Sequence variants of a minibinder against a GCN5 family acetyltransferase

The target, a GCN5 family acetyltransferase from Alphaproteobacteria: MDLLIGRAAAPDDAYMPIWAPLLAFNQQAVGNAQGEPFALTITAPNDDKVLGGLWALSLWGSFYIGLVVAPEGARGQGLGTQLMAQAQAEAVARGCRSMWLDTYAFQARAFYERLGFSVFGQIDGPPPMFPRVFMQKLLPES

The starting binder, 64 residues long: SDDDDYFIITLNRFGPLDIDGNPPDEPALSVRLKADKDGKLTEESEKKLEEYRKEAAELSKKFR

Co-folded model of the target and the binder:
Amino acid sequence: MDLLIGRAAAPDDAYMPIWAPLLAFNQQAVGNAQGEPFALTITAPNDDKVLGGLWALSLWGSFYIGLVVAPEGARGQGLGTQLMAQAQAEAVARGCRSMWLDTYAFQARAFYERLGFSVFGQIDGPPPMFPRVFMQKLLPES
Amino acid sequence: SDDDDYFIITLNRFGPLDIDGNPPDEPALSVRLKADKDGKLTEESEKKLEEYRKEAAELSKKFR
């Protein structure tokens, strides 16, 4: 039987069909493979428009922060620190041993370093590439 | 004004992703917190957060 490589009809139509067999493999190998999400949203009073937030997923003792952004016009004023503090409290409550994230050097590397994250990996390349850093913070045992 | 310059931070804890990778339709636990522009929570919100964290700890025991 020949295998065919094709193009998906829409950008995200292929993601879940590919993820499903990977999940099955990981579940068979070690269990608890589905992950547990966490989300923070920031809105104005009486408004459902999301102005910023944080999205994370814990899996196998690590807490991955995939998205974090403070509201426009409020960056550098402590909301980002509050988001990260809540994320750390959640990661600790879940028994995670580390938090990690990836960010481009132009985004917020110094912010994460002030919060105790350290670079453990980096992708470099010539323009138009930007340095991309992978950062980790080890968490205290609870 | 007392409440004119604040943000609502909503914490949503979901259960595990399903087999298709989607989160549950509803969070397993949620709390709404009132924060100023500097990210400082009100005293009322700090109390709500404490209760949220107690409930979160109990929920984690059920999944072990």

All structures and outcomes described here come from computation, and none has been measured in an experiment.

The binder's first strand pairs, backbone to backbone, with the target strand running from Pro37 to Thr43. The binder loop that follows reaches target Gln34, Gly35 and Leu23, while a later loop and the binder's helix meet a target helix at Gln82 and Gln86. Each candidate carries one binder mutation and is compared with the parent, the best design so far.

The first candidate, L49H, replaces a helix leucine that rests against target Gln86. Per the model, it probably impairs recognition of the target, and the parent is kept. No reliable pose emerges for the variant, so its contacts cannot explain the loss.

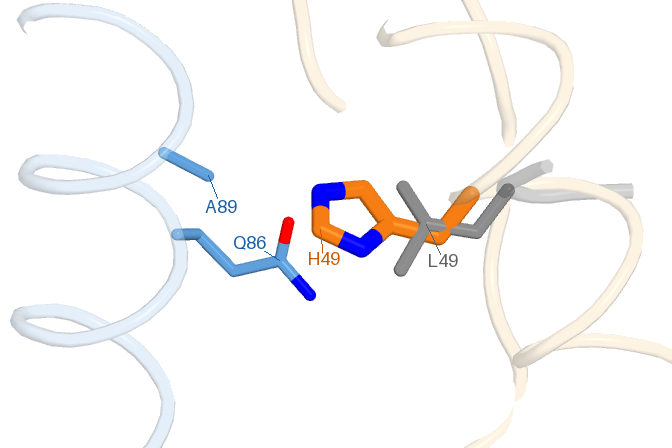
L49H beside target Gln86 and Ala89, with the old side chain in gray, the new one in orange and target residues in blue. The close-ups each come from a single predicted structure, whose polar contacts are dashed; some don't hold up in repeat predictions, and the text doesn't count them.

N12L changes a strand asparagine whose backbone hydrogen bonds to that of target Ala39. Predicted binding improves, and this candidate becomes the parent. Leu12 keeps the backbone bond and also packs against Ala39, so the gain likely comes from adding a nonpolar contact to the strand pairing.

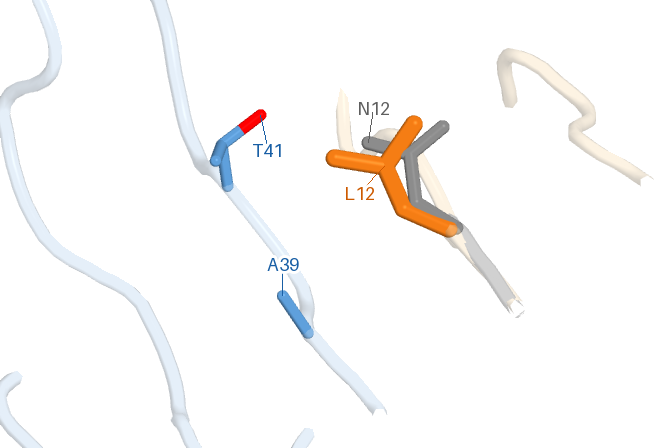
N12L with target Ala39 and Thr41.

L49H is next tried on the Leu12 parent, where Leu49 still lies against target Gln86. The computed affinity declines, and leucine stays. His49 both touches and hydrogen bonds to Gln86, while binder Ile9, Leu11 and Tyr52 gain contacts with target Leu40, Gln86 and Glu90, respectively. These additions leave the decline unexplained.

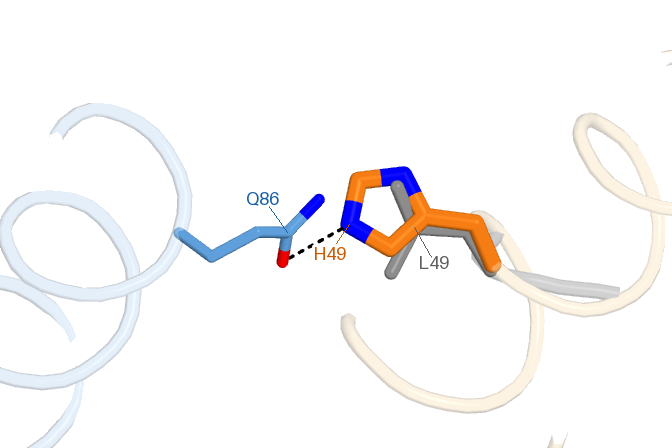
L49H with target Gln86.

L17F alters a loop leucine that contacts target Trp19 and Pro37 and bonds through its backbone to Gln34 and Gly35. The modelled affinity probably stays level with the parent's, and the mutation is not adopted. Phe17 retains those interactions and adds packing against target Gln34, Gly35 and Leu57. The site seems to have room for a ring without rewarding it.

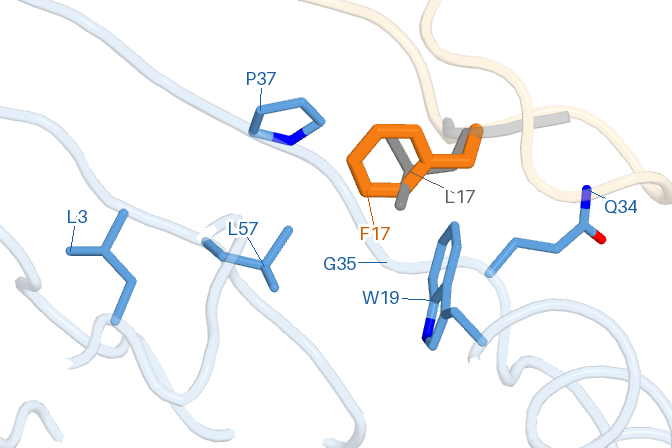
L17F among target Leu3, Trp19, Gln34, Gly35, Pro37 and Leu57.

T10F replaces a strand threonine that pairs with the backbone of target Thr41. Relative to the parent, it greatly weakens the predicted association. The variant cannot be placed with confidence, possibly because so large a ring does not fit where the strands meet.

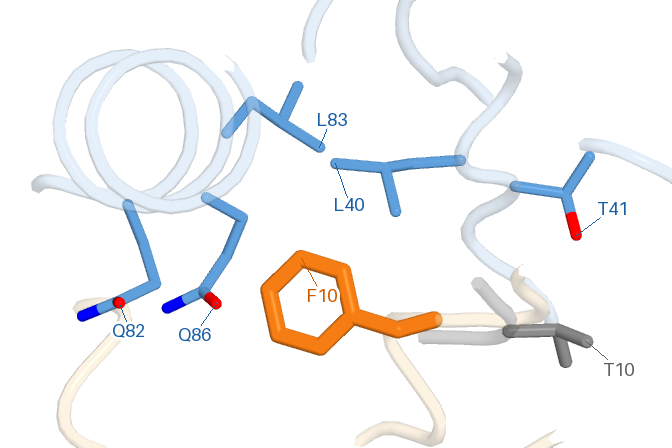
T10F with target Leu40, Thr41, Gln82, Leu83 and Gln86.

L17K puts a charge in place of the leucine lying against target Trp19 and Pro37. The model suggests that recognition probably suffers. Lys17 finds no stable contact, binder Leu12 loses its hold on target Ala39, and binder Phe14 leaves target Pro37. Since leucine and phenylalanine both serve here, this patch likely needs a hydrophobic group, which may also steady the adjoining strand.

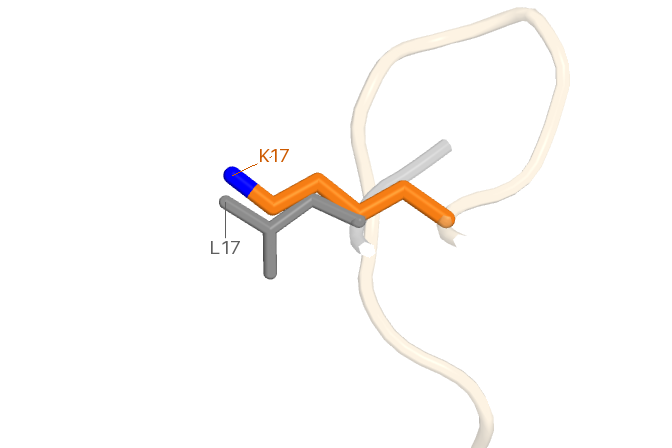
L17K, with the old binder laid onto the new pose and no target residue near enough to draw.

G15A adds a methyl group to a loop glycine that only grazes target Glu36 and Pro37. In the prediction, binding probably deteriorates. Ala15 makes little contact with Pro37, although binder Arg13 gains a salt bridge to target Glu36. The contacts give no clear cause, but the loop may need a backbone shape that glycine adopts more easily.

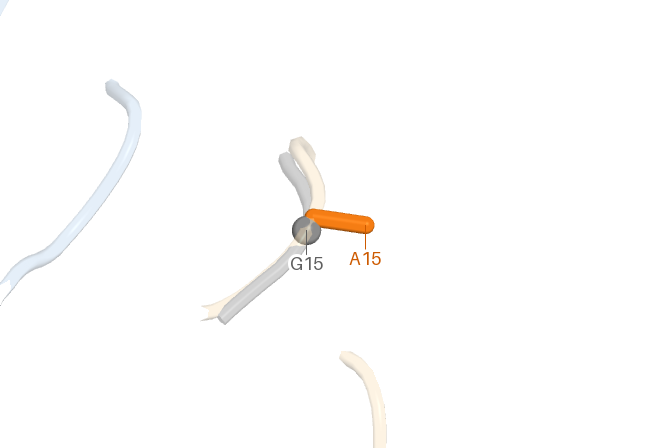
G15A, with no target residue near enough to draw.

D38N removes the charge from a loop aspartate at the fringe of target Gln77, Gly78 and Leu79. The expected affinity holds steady, and the parent is retained. Asn38 is just as peripheral, and binder Leu17 picks up packing against target Gly35. The charge at position 38 appears to matter little.

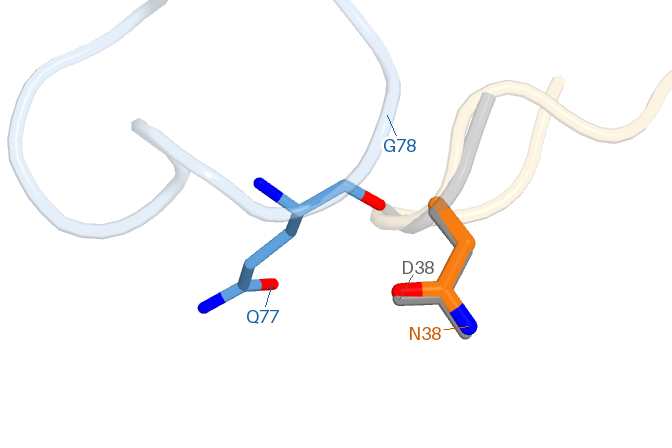
D38N near target Gln77 and Gly78.

G39T changes the neighboring glycine, whose backbone hydrogen bonds to target Gln82. The variant's predicted affinity sinks far below the parent's. No dependable pose is found, and a branched side chain may either crowd the target helix or distort the binder loop.

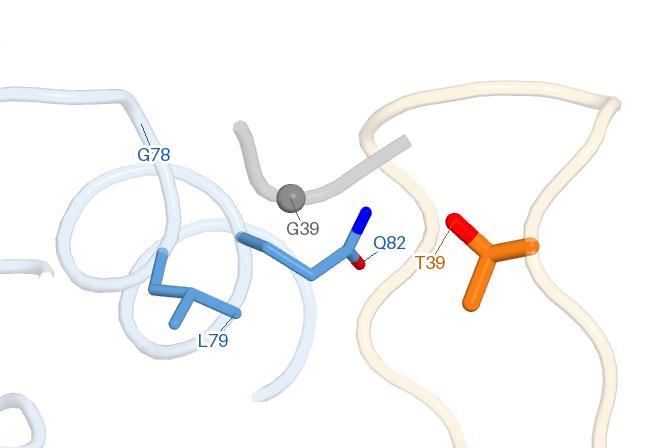
G39T laid onto the parent's pose, with target Gly78, Leu79 and Gln82.

F14Y adds a hydroxyl to the strand phenylalanine that sits against target Pro37. The modelled association is essentially unaltered, so Phe14 stays. Tyr14 makes the same contact, suggesting that the ring is what matters against the proline.

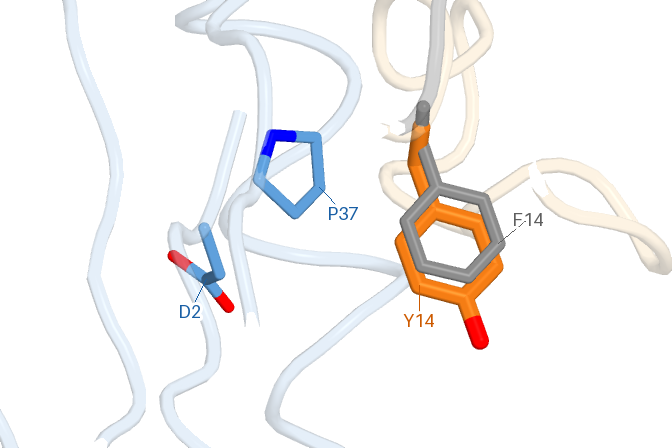
F14Y with target Asp2 and Pro37.

I8Q replaces a strand isoleucine paired with the backbone of target Thr43. Per the model, it probably impairs recognition. Gln8 nevertheless keeps that pairing, adds hydrogen bonds to target Thr43 and the Ala44 backbone, and touches Pro45. The contacts do not account for the loss, though isoleucine's stronger preference for strands might.

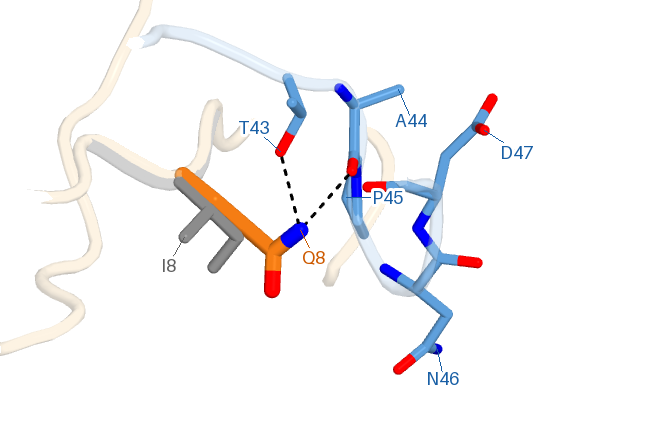
I8Q with target Thr43, Ala44, Pro45, Asn46 and Asp47.

I9N changes the next isoleucine, which lightly brushes target Leu40, Thr41 and Ile42 on the strand and Leu79, Gln82 and Leu83 on the helix. Predicted binding deteriorates sharply, and the model settles on no trustworthy pose. These surroundings are largely nonpolar, so an amide would probably be buried with too few hydrogen bond partners.

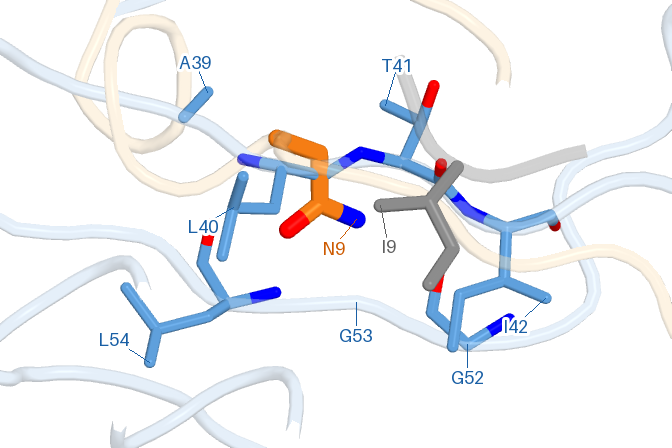
I9N laid onto the parent's pose, with target Ala39, Leu40, Thr41, Ile42, Gly52, Gly53 and Leu54.

L41G removes a loop side chain that leans on target Gln82. The computed affinity falls steeply, and the variant's placement is uncertain. Beyond losing that contact, glycine may loosen the loop that holds binder Gly39 against the same glutamine.

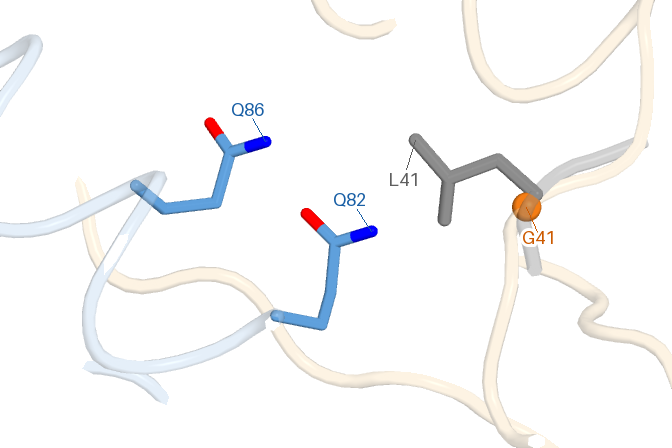
L41G laid onto the parent's pose, with target Gln82 and Gln86.

R13M replaces a strand arginine that forms a salt bridge with target Glu90 but also lies near the like charge of target Arg94. The modelled affinity probably rises above the parent's, and the mutation is carried forward with N12L. Met13 only skims target Pro37, Glu90 and Arg94. Binder Ile9 and Leu11 gain packing against target Leu40 and Gln86, and binder Tyr52 bonds to Glu90, while binder Phe7 and Leu41 lose contact with target Ala74 and Gln82. Relief of charge repulsion plausibly outweighs the lost salt bridge.

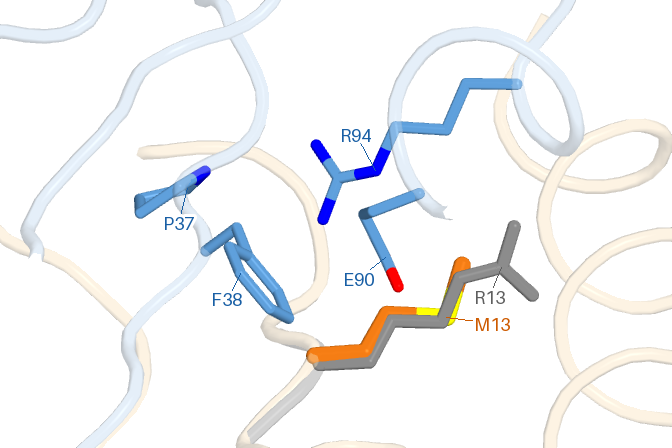
R13M with target Pro37, Phe38, Glu90 and Arg94.

F7P changes a strand phenylalanine nestled among target Ile42, Leu51 and Leu79. Relative to the new parent, the predicted association is much weaker, and no convincing pose remains. Proline likely leaves this hydrophobic patch unfilled and, lacking a backbone NH, may also disturb the strand.

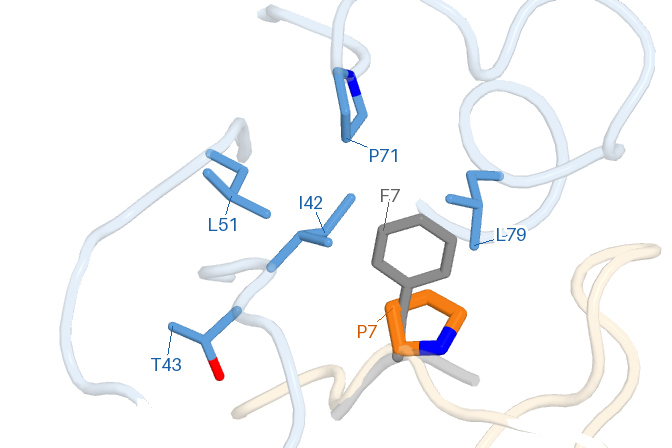
F7P with target Ile42, Thr43, Leu51, Pro71 and Leu79.

L49H is now made on the parent carrying Leu12 and Met13, again replacing a leucine against target Gln86. Per the model, it probably enhances recognition, and it is kept. His49 packs against Gln86 and hydrogen bonds to it. Binder Tyr52 gains packing against target Glu90 and binder Ser60 bonds to the backbone of target Arg94, while binder Arg53 gives up its bonds to Gln86 and Glu90. This candidate differs from the previous His49 variant only at position 13, so the benefit appears to depend on R13M. Removing that arginine perhaps lets the binder's helix settle differently along the target's.

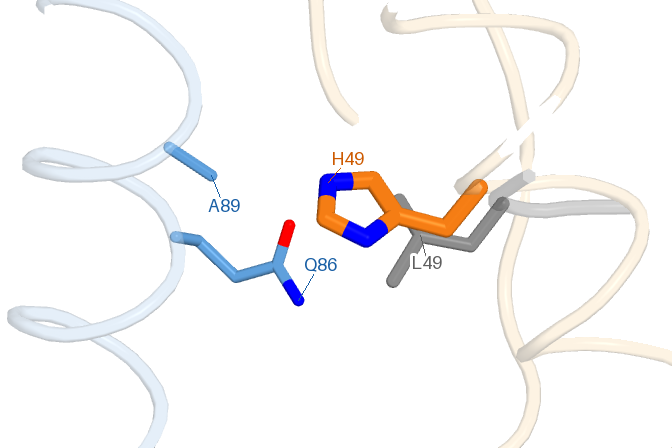
L49H with target Gln86 and Ala89.

The best design overall combines N12L, R13M and L49H. It is predicted to bind far better than the starting binder, and its interface is modelled with confidence.

Its sequence: SDDDDYFIITLLMFGPLDIDGNPPDEPALSVRLKADKDGKLTEESEKKHEEYRKEAAELSKKFR

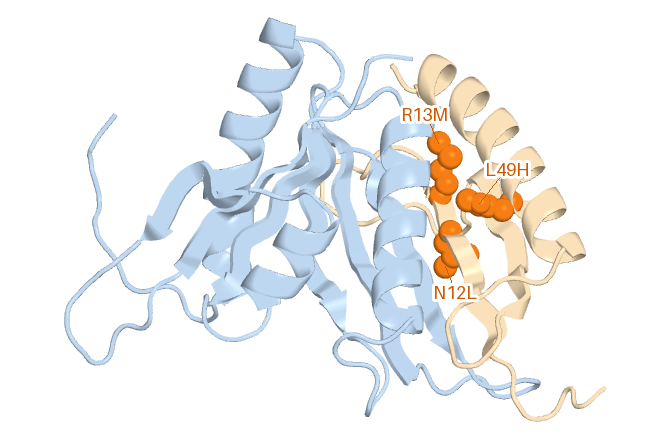
The whole final complex, with the target in pale blue, the binder in pale orange and the side chains changed by N12L, R13M and L49H as orange spheres.

The predictions favor a binder strand that pairs with target Pro37 to Thr43 and carries mostly nonpolar side chains. On the binder, that means Phe7 in the hydrophobic patch, isoleucines at 8 and 9, a compact Thr10, leucines at 11 and 12, and either phenylalanine or tyrosine at 14. Near target Arg94, binder position 13 does better with neutral methionine than with arginine. The binder's loops are best served by glycines at 15 and 39, leucine or phenylalanine at 17, and leucine at 41, while position 38 accepts aspartate or asparagine. Facing target Gln86, histidine at 49 is favored only with Met13 in place.

The predictions weigh most heavily against proline at binder position 7, a polar amide at 9, a large ring at 10, a branched side chain at 39 and loss of the side chain at 41. They also disfavor lysine at 17, alanine at 15 and glutamine at 8, even though that glutamine adds hydrogen bonds to the target.